An EF-hand domain-containing protein from Clupeocephala presents a mixed chemical problem: its helices expose oily side chains among charged residues and loops. A binder must cover the nonpolar surface without leaving polar groups cut off from both water and partners. The structures and binding changes described here come from a computational model assessing predicted interfaces, not from measurement.

The target sequence is: MAKFLTQDQINEFKECFSLYDRQRKGKIEAKELITVMRCLGSSPTPSEVQRHLLSHNMDQEGELDFSTFLRIMHRQLQQEAPEQEILEAMRMADKEQKGFILASELRAKLTGLGEKLTDKEVDELLQEVGVGADGRVHCEQFAKAATRCHIKH

The starting 64-residue minibinder is: GKDEIVREFVRAMRSGRGISPLAILLYFLRLVASSGLSPDEAADAILQLLFNYFRARRERRRRQ

Folding the sequences together gives this model.
């Protein structure tokens, strides 16, 4: 997990926060905090949200400004390790613990199941993740690709 | 089973209004870890979740 929020992340958070700042006073209701966090890629439990509010001397009836929201999001994302969780999940699929899975093995599994992908879809996804000429999908590279923030307007 | 988990994931990715694809993915990865699946079943489910996640994320962005 990165130690700091990128500018792209901050911009995305500001955009979503603004949608919930319906009175345009720079604040959102504390009771909406969990919803905003989940929309932005966090998976907080209700208990985690309550602890964040308490650490800022608030309850569910309060309001928070963007600065406080940003600090809560940053702390929550540091506690959550989405890149690490995905990496550990990839390592469970990498039965021999080689740090990679063969693209041919992935293709065989993904085209043969009930929600199967076409060979073209597999090609596109492997290209997005980054598969070298050696045919290997490296678990760390995959986990980074899965959590990469997409730049948009 | 694993197939049911994957189907529910795909359905959630298509209908998860206002919920980020990453949050849905993390929830289902945790569900697989706690589901009592065999190691082989869990490995297959994880791969299907991850690649269907990339497909769904691409569909939601509609960017080239």
């Amino acid at each position: 997990m990165a130690k700091f929020l990128t500018q792209d992340q901050i911009n995305e958070f500001k955009e979503c926060f603004s949608l919930y700042d319906r009175q345009r006073k720079g604040k959102i209701e504390a009771k909406e905090l969990i919803t905003v966090m989940r929309c932005l890629g966090s998976s907080p439990t209700p208990s985690e949200v309550q602890r964040h509010l308490l650490s800022h001397n608030m309850d569910q009836e309060g309001e928070l400004d963007f600065s406080t929201f940003l600090r809560i999001m940053h702390r929550q994302l540091q506690q959550e390790a989405p890149e690490q969780e995905i990496l550990e999940a990839m390592r469970m699929a990498d039965k021999e613990q080689k740090g990679f899975i063969l693209a041919s093995e992935l293709r065989a599994k993904l085209t043969g199941l009930g929600e199967k992908l076409t060979d073209k879809e597999v090609d596109e996804l492997l290209q997005e993740v980054g598969v070298g000429a050696d045919g290997r999908v490296h678990c760390e590279q995959f986990a980074k690709a899965a959590t990469r923030c997409h730049i948009k307007h | 089973g694993k197939d049911e988990i994957v189907r529910e994931f795909v359905r959630a990715m298509r209908s998860g209004r206002g919920i980020s694809p990453l949050a849905i993915l993390l929830y289902f990865l945790r569900l697989v870890a706690s589901s009592g699946l065999s190691p082989d079943e869990a490995a297959d489910a994880i791969l299907q979740l991850l690649f269907n996640y990339f497909r769904a994320r691409r569909e939601r962005r509609r960017r080239q």

Each variant is compared with the parent sequence, the best design so far, and its replacements are carried forward only where stated. Residues belong to the binder unless marked as the target's.

What happens with Leu47 to Val, Phe54 to Trp and Arg58 to Lys, all in helix 3? The combination is predicted to be neutral. Val47 trades target Ala93 for Leu110, Trp54 keeps the old ring's neighbours and hydrogen-bonds to target Glu128, and Lys58 pairs with target Glu124. Arg57 loses its salt bridge to target Glu128, so gains and losses may cancel.

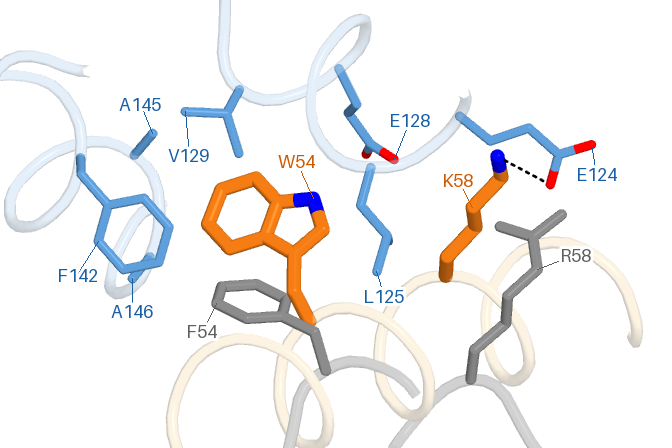
Phe54 to Trp and Arg58 to Lys, with old side chains gray, new ones orange, and target residues including Glu124, Glu128 and Phe142 blue. Only one of the repeated predictions is pictured each time, with dashes for its possible hydrogen bonds; some don't hold up in repeat predictions, and the text doesn't count them.

How does Ala23 to Leu in helix 2 fare with Ala43 to Leu and Phe54 to Asn in helix 3? Predicted affinity is far lower, and the model cannot place the binder reliably. The alanines lie against target Gly41 and Ala93, where leucines may crowd, while polar asparagine seems a poor substitute for a ring against target Val129 and Phe142. No single cause is isolated.

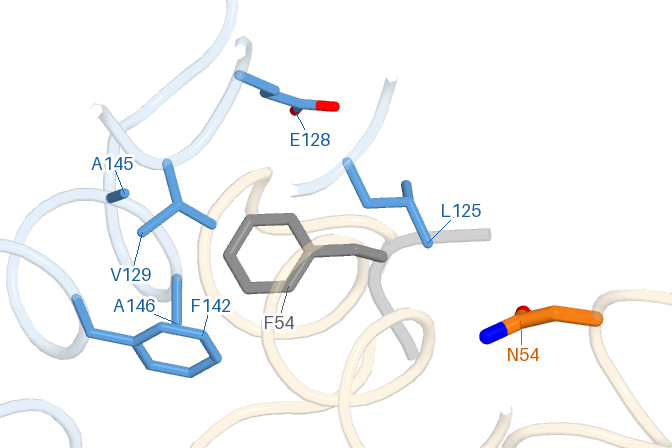
Phe54 to Asn, overlaid on the parent's pose, near target Leu125, Val129 and Phe142.

What about Ser20 to Leu in the loop, Leu22 to Ser in helix 2 and Ile46 to Leu in helix 3? This variant is much less likely to bind, by the model. In the parent sequence, Ile46 rests on target Ala89 and Met92, while the other two only graze the target. Without a dependable new structure, the cause stays open.

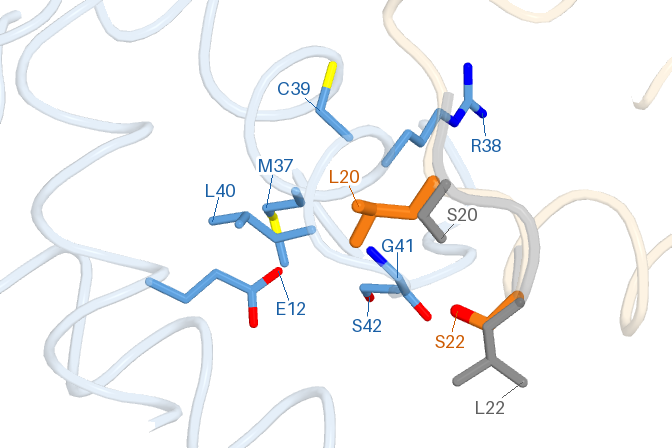
Ser20 to Leu and Leu22 to Ser, overlaid on the parent's pose, near target Arg38, Cys39 and Gly41.

What does Ala23 to Ser do alone? It is predicted to be beneficial and joins the parent sequence. Where alanine rests on target Gly41, serine hydrogen-bonds to the backbone of target Arg38 and Ser42. Leu26 and Arg30 also reach target Ser43. A small hydroxyl group probably suits this exposed backbone.

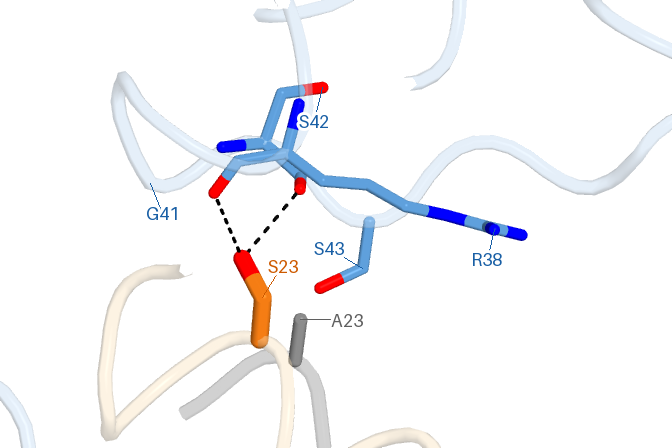
Ala23 to Ser beside target Arg38, Gly41, Ser42 and Ser43.

What follows from Val6 to Arg in helix 1, with Gln48 to Arg and Leu50 to Asn in helix 3? The set is predicted to be strongly deleterious, with no trustworthy pose. In the parent sequence, Val6 touches target Glu115, Gln48 skims the same loop, and Leu50 meets target Phe142. Burying an amide at position 50 is one plausible cost.

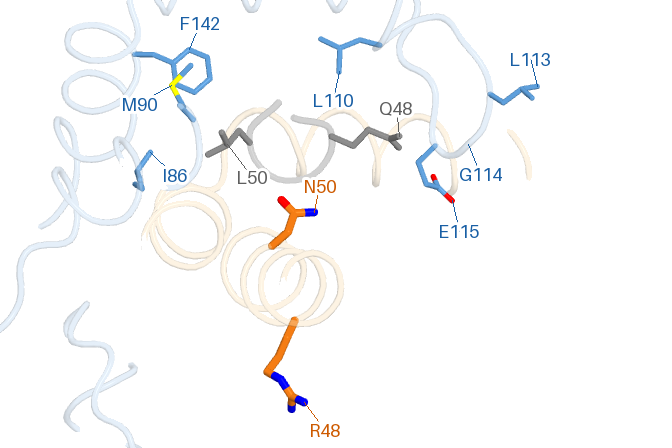
Gln48 to Arg and Leu50 to Asn, overlaid on the parent's pose, near target Met90, Leu113 and Phe142.

How does Val6 to Asn compare? Predicted affinity is lower. Asparagine gives up valine's contact with target Glu115, and Arg55 leaves target Glu121. Lost packing may matter, as may asparagine's weak preference for helices.

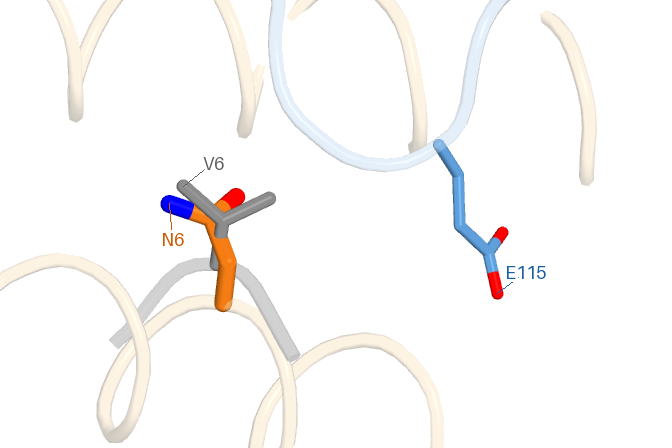
Val6 to Asn near target Glu115.

What if helix 3 takes Gln48 to Arg, Tyr53 to Ile and Phe54 to Tyr? The model finds binding far less likely and settles on no clear arrangement. Gln48 makes little contact in the parent sequence, but Tyr53 hydrogen-bonds to the backbone of target Ala146, which an isoleucine side chain cannot do. Tyr54 might also bring a hydroxyl into oily surroundings.

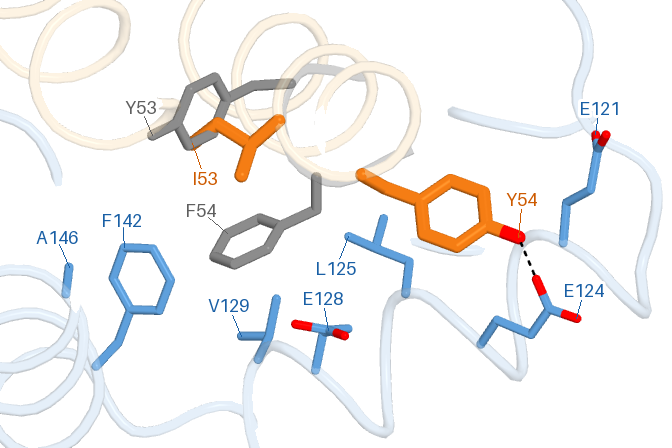
Phe54 to Tyr and Tyr53 to Ile near target Glu128, Phe142 and Ala146.

What comes of Leu26 to Pro in helix 2, with Leu47 to Ile and Asn52 to Tyr in helix 3? Predicted affinity is higher, and all three are carried forward. Asn52 only brushes target Glu115 and Leu117, whereas tyrosine lies against both and hydrogen-bonds to that glutamate's backbone. Ile47 keeps leucine's partners and adds target Leu110, while Arg14 and Arg55 gain salt bridges to target Glu115. These gains apparently outweigh proline's reduced packing and contacts lost by Val6, Ser23 and Arg30, though the credit cannot be divided.

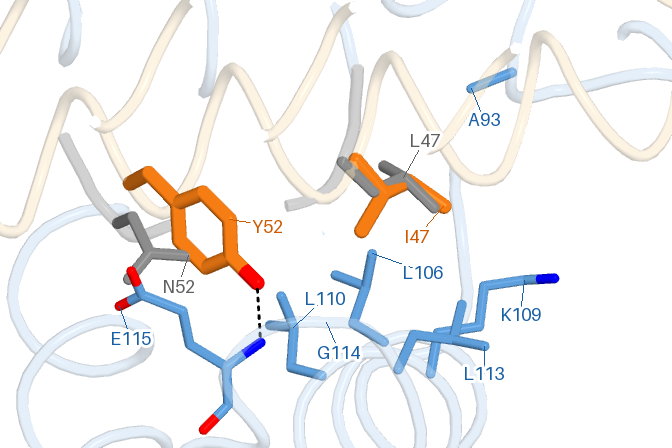
Leu47 to Ile and Asn52 to Tyr near target Leu106, Leu110 and Glu115.

How do Arg14 to Ser in helix 1, Ile19 to Glu in the loop and Ser23 to Thr act together? They are predicted to be highly deleterious. Position 14 loses its salt bridge to target Glu115, and positions 19 and 23 both release target Arg38. Loosening separate patches at once may explain the large drop.

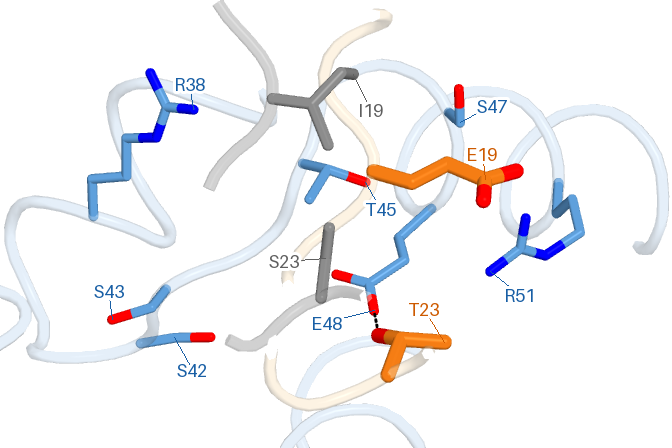
Ser23 to Thr and Ile19 to Glu near target Arg38, Ser42 and Thr45.

What is the effect of Tyr52 to Gly? Predicted affinity is much lower. Glycine loses the ring's packing and hydrogen bond at the target's Glu115 loop, and new arginine contacts elsewhere do not compensate. This suggests the tyrosine matters, although glycine may also destabilize helix 3.

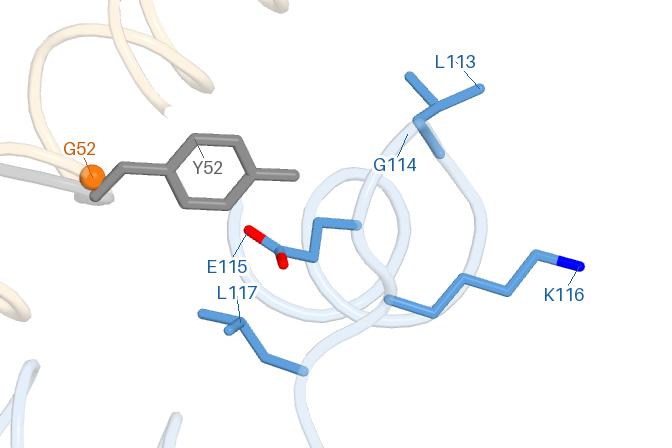
Tyr52 to Gly beside target Gly114, Glu115 and Leu117.

And Ser20 to Asn? Modelled affinity is about the same. Serine's backbone hydrogen bond to target Arg38 gives way to a bond with the backbone of target Cys39 and packing around it. Ile19 and Arg62 lose contacts, so the exchange appears even.

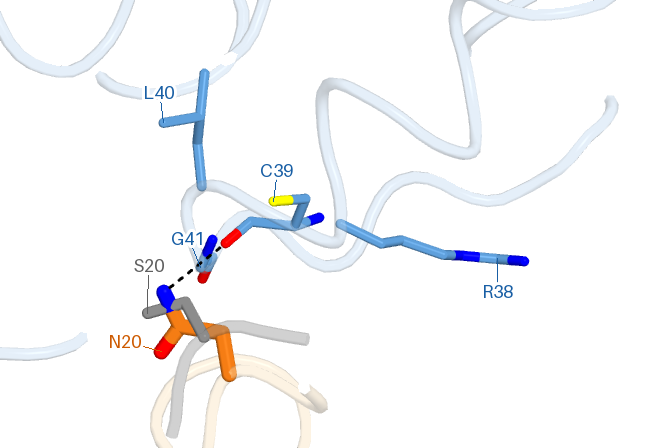
Ser20 to Asn beside target Arg38, Cys39 and Gly41.

What does Tyr27 to Gln do in helix 2? It makes binding much less likely, by the model. Tyrosine leans on target Thr45, while glutamine finds no lasting partner. Val10, Ile19 and Arg62 also lose contacts, hinting that the ring helps position the binder as a whole.

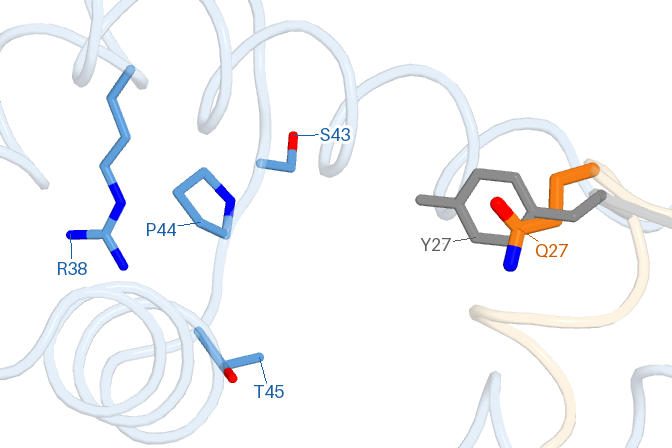
Tyr27 to Gln near target Arg38, Pro44 and Thr45.

How does helix 3 respond to Phe51 to Met? The replacement is predicted to be strongly deleterious. Methionine retains target Leu110, Leu125 and Phe142 but misses target Leu106 and Leu126, and several outer contacts rearrange. Being nonpolar seems insufficient here, as the broad ring probably fills the pocket better than a thin, flexible chain.

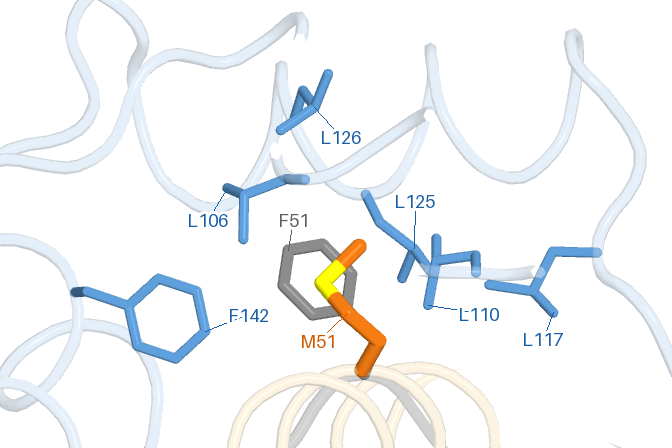
Phe51 to Met among target Leu106, Leu110, Leu125, Leu126 and Phe142.

What happens with Ala43 to Ser? Predicted affinity is higher, and this variant becomes the parent sequence. Serine keeps alanine's packing against target Ala93 and Lys95, adding hydrogen bonds to the backbone of target Ala93 and to target Lys109. It likely satisfies polar neighbours while adding little bulk. Farther along, Arg60 gains a bond to target Cys39 and Arg62 loses its salt bridge.

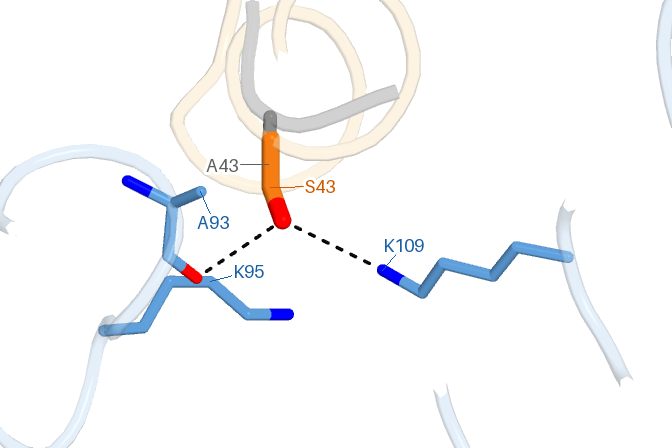
Ala43 to Ser beside target Ala93, Lys95 and Lys109.

What about Met13 to Leu in helix 1, with Ile19 to Arg and Tyr27 to Gln? The model puts affinity far lower. Positions 19, 20 and 23 lose contacts with target Arg38, and binder Ser43 loses its bond to target Lys109. Positions 13 and 27 hold no steady target contact before or after, so any effect of theirs may be indirect.

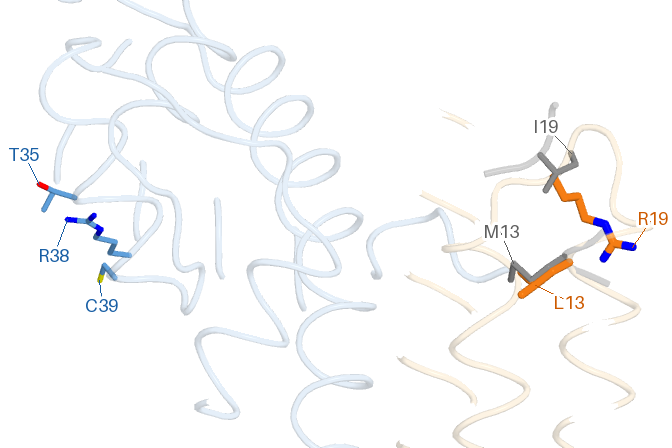
Ile19 to Arg and Met13 to Leu, with target Thr35, Arg38 and Cys39.

What does Ile19 to Arg do by itself? It is predicted to be deleterious, though less so than the preceding combination. Isoleucine's packing against target Arg38 disappears, along with neighbouring contacts from Ser20 and Ser23. Charge repulsion is possible, but the Glu19 variant also loses this contact, suggesting a preference for nonpolar packing.

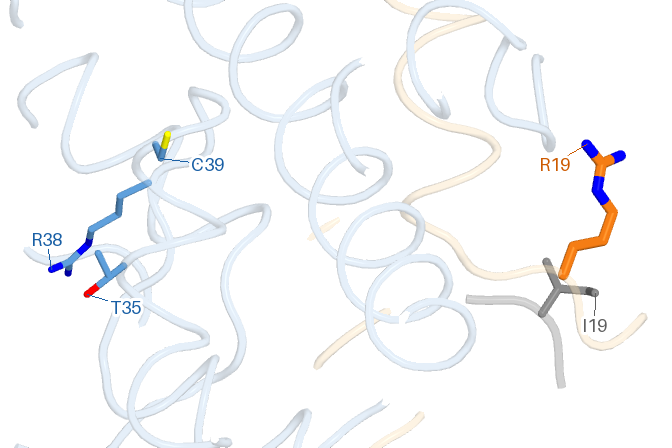
Ile19 to Arg near target Thr35, Arg38 and Cys39.

How does Ser20 to Gln fare? The prediction is neutral. The backbone hydrogen bond to target Arg38 survives, and glutamine adds packing along target Cys39, Leu40 and Gly41, while Arg60 loses its bond there. A contact made through the backbone may explain this tolerance.

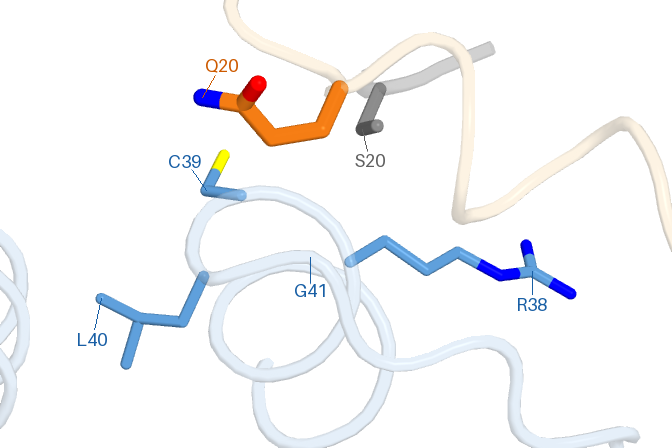
Ser20 to Gln beside target Arg38, Cys39, Leu40 and Gly41.

What follows from Pro26 to Asn? This variant is far less likely to bind, by the model. Both residues only skim the target, so local contacts do not explain the drop. Tyr52 loses packing against target Glu115 and Arg60 releases target Cys39, perhaps reflecting a changed binder shape.

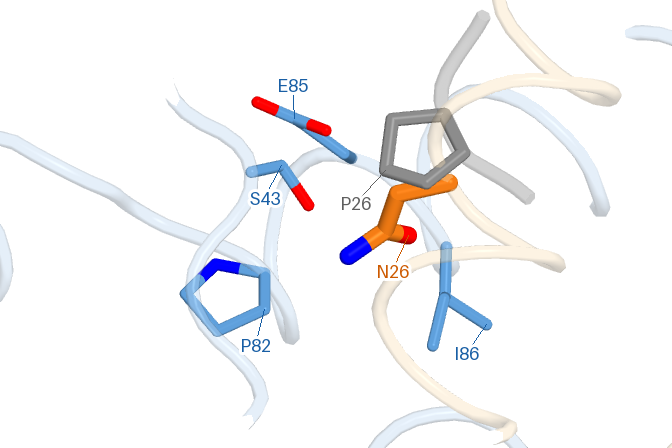
Pro26 to Asn near target Ser43, Pro82, Glu85 and Ile86.

And Gly18 to Trp, in the loop? Predicted affinity is lower. Like glycine, tryptophan makes only glancing contact near target Cys39, while Ile19 and Arg60 lose their holds on target Arg38 and Cys39. The loop may need glycine's flexibility or small size.

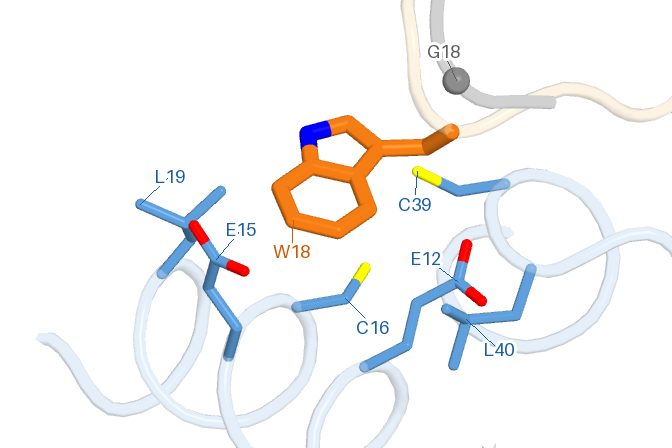
Gly18 to Trp, with the parent overlaid on the new pose, near target Cys16, Cys39 and Leu40.

The best design overall carries Ala23 to Ser, Leu26 to Pro, Ala43 to Ser, Leu47 to Ile and Asn52 to Tyr. Its predicted affinity is far higher than the starting design's, and its interface is modelled with confidence.

Its sequence is: GKDEIVREFVRAMRSGRGISPLSILPYFLRLVASSGLSPDEASDAIIQLLFYYFRARRERRRRQ

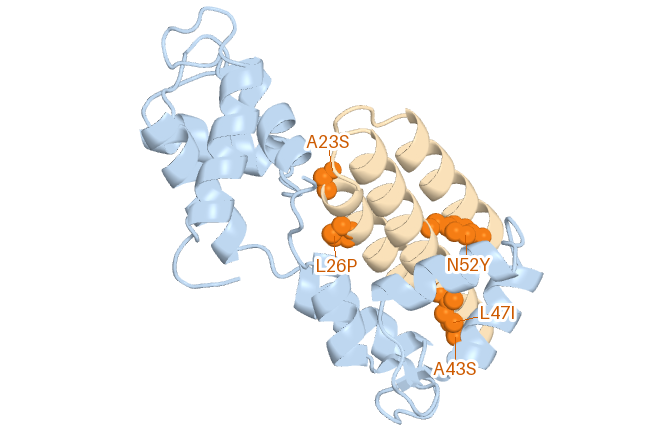
The final complex, with the target pale blue, the binder pale orange and side chains that differ from the start as orange spheres.

The predictions favor a nonpolar face on helix 3, where Ile46, Ile47, Leu50, Phe51 and Phe54 cover the target's oily surface, helped by Leu25 and Leu29 from helix 2. Single replacements support phenylalanine at 51 and tyrosine at 52, the latter against the target's Glu115 loop. Around this core, they favor small serines at 23 and 43 and nonpolar Ile19 against target Arg38. Complementary charges line the rim, with binder arginines facing target Glu85, Glu115, Glu124 and Glu128, and aspartates facing target Lys95 and Lys109.

The model also prefers keeping Val6, Gly18, Pro26 and Tyr27 despite their sparse final contacts, while position 20 accepts asparagine or glutamine. It disfavors arginine at 19, tryptophan at 18 and removing the rings at 51 or 52. Asparagine at 50 or 54 and larger side chains at 23 or 43 also look risky, though that evidence comes only from combined replacements.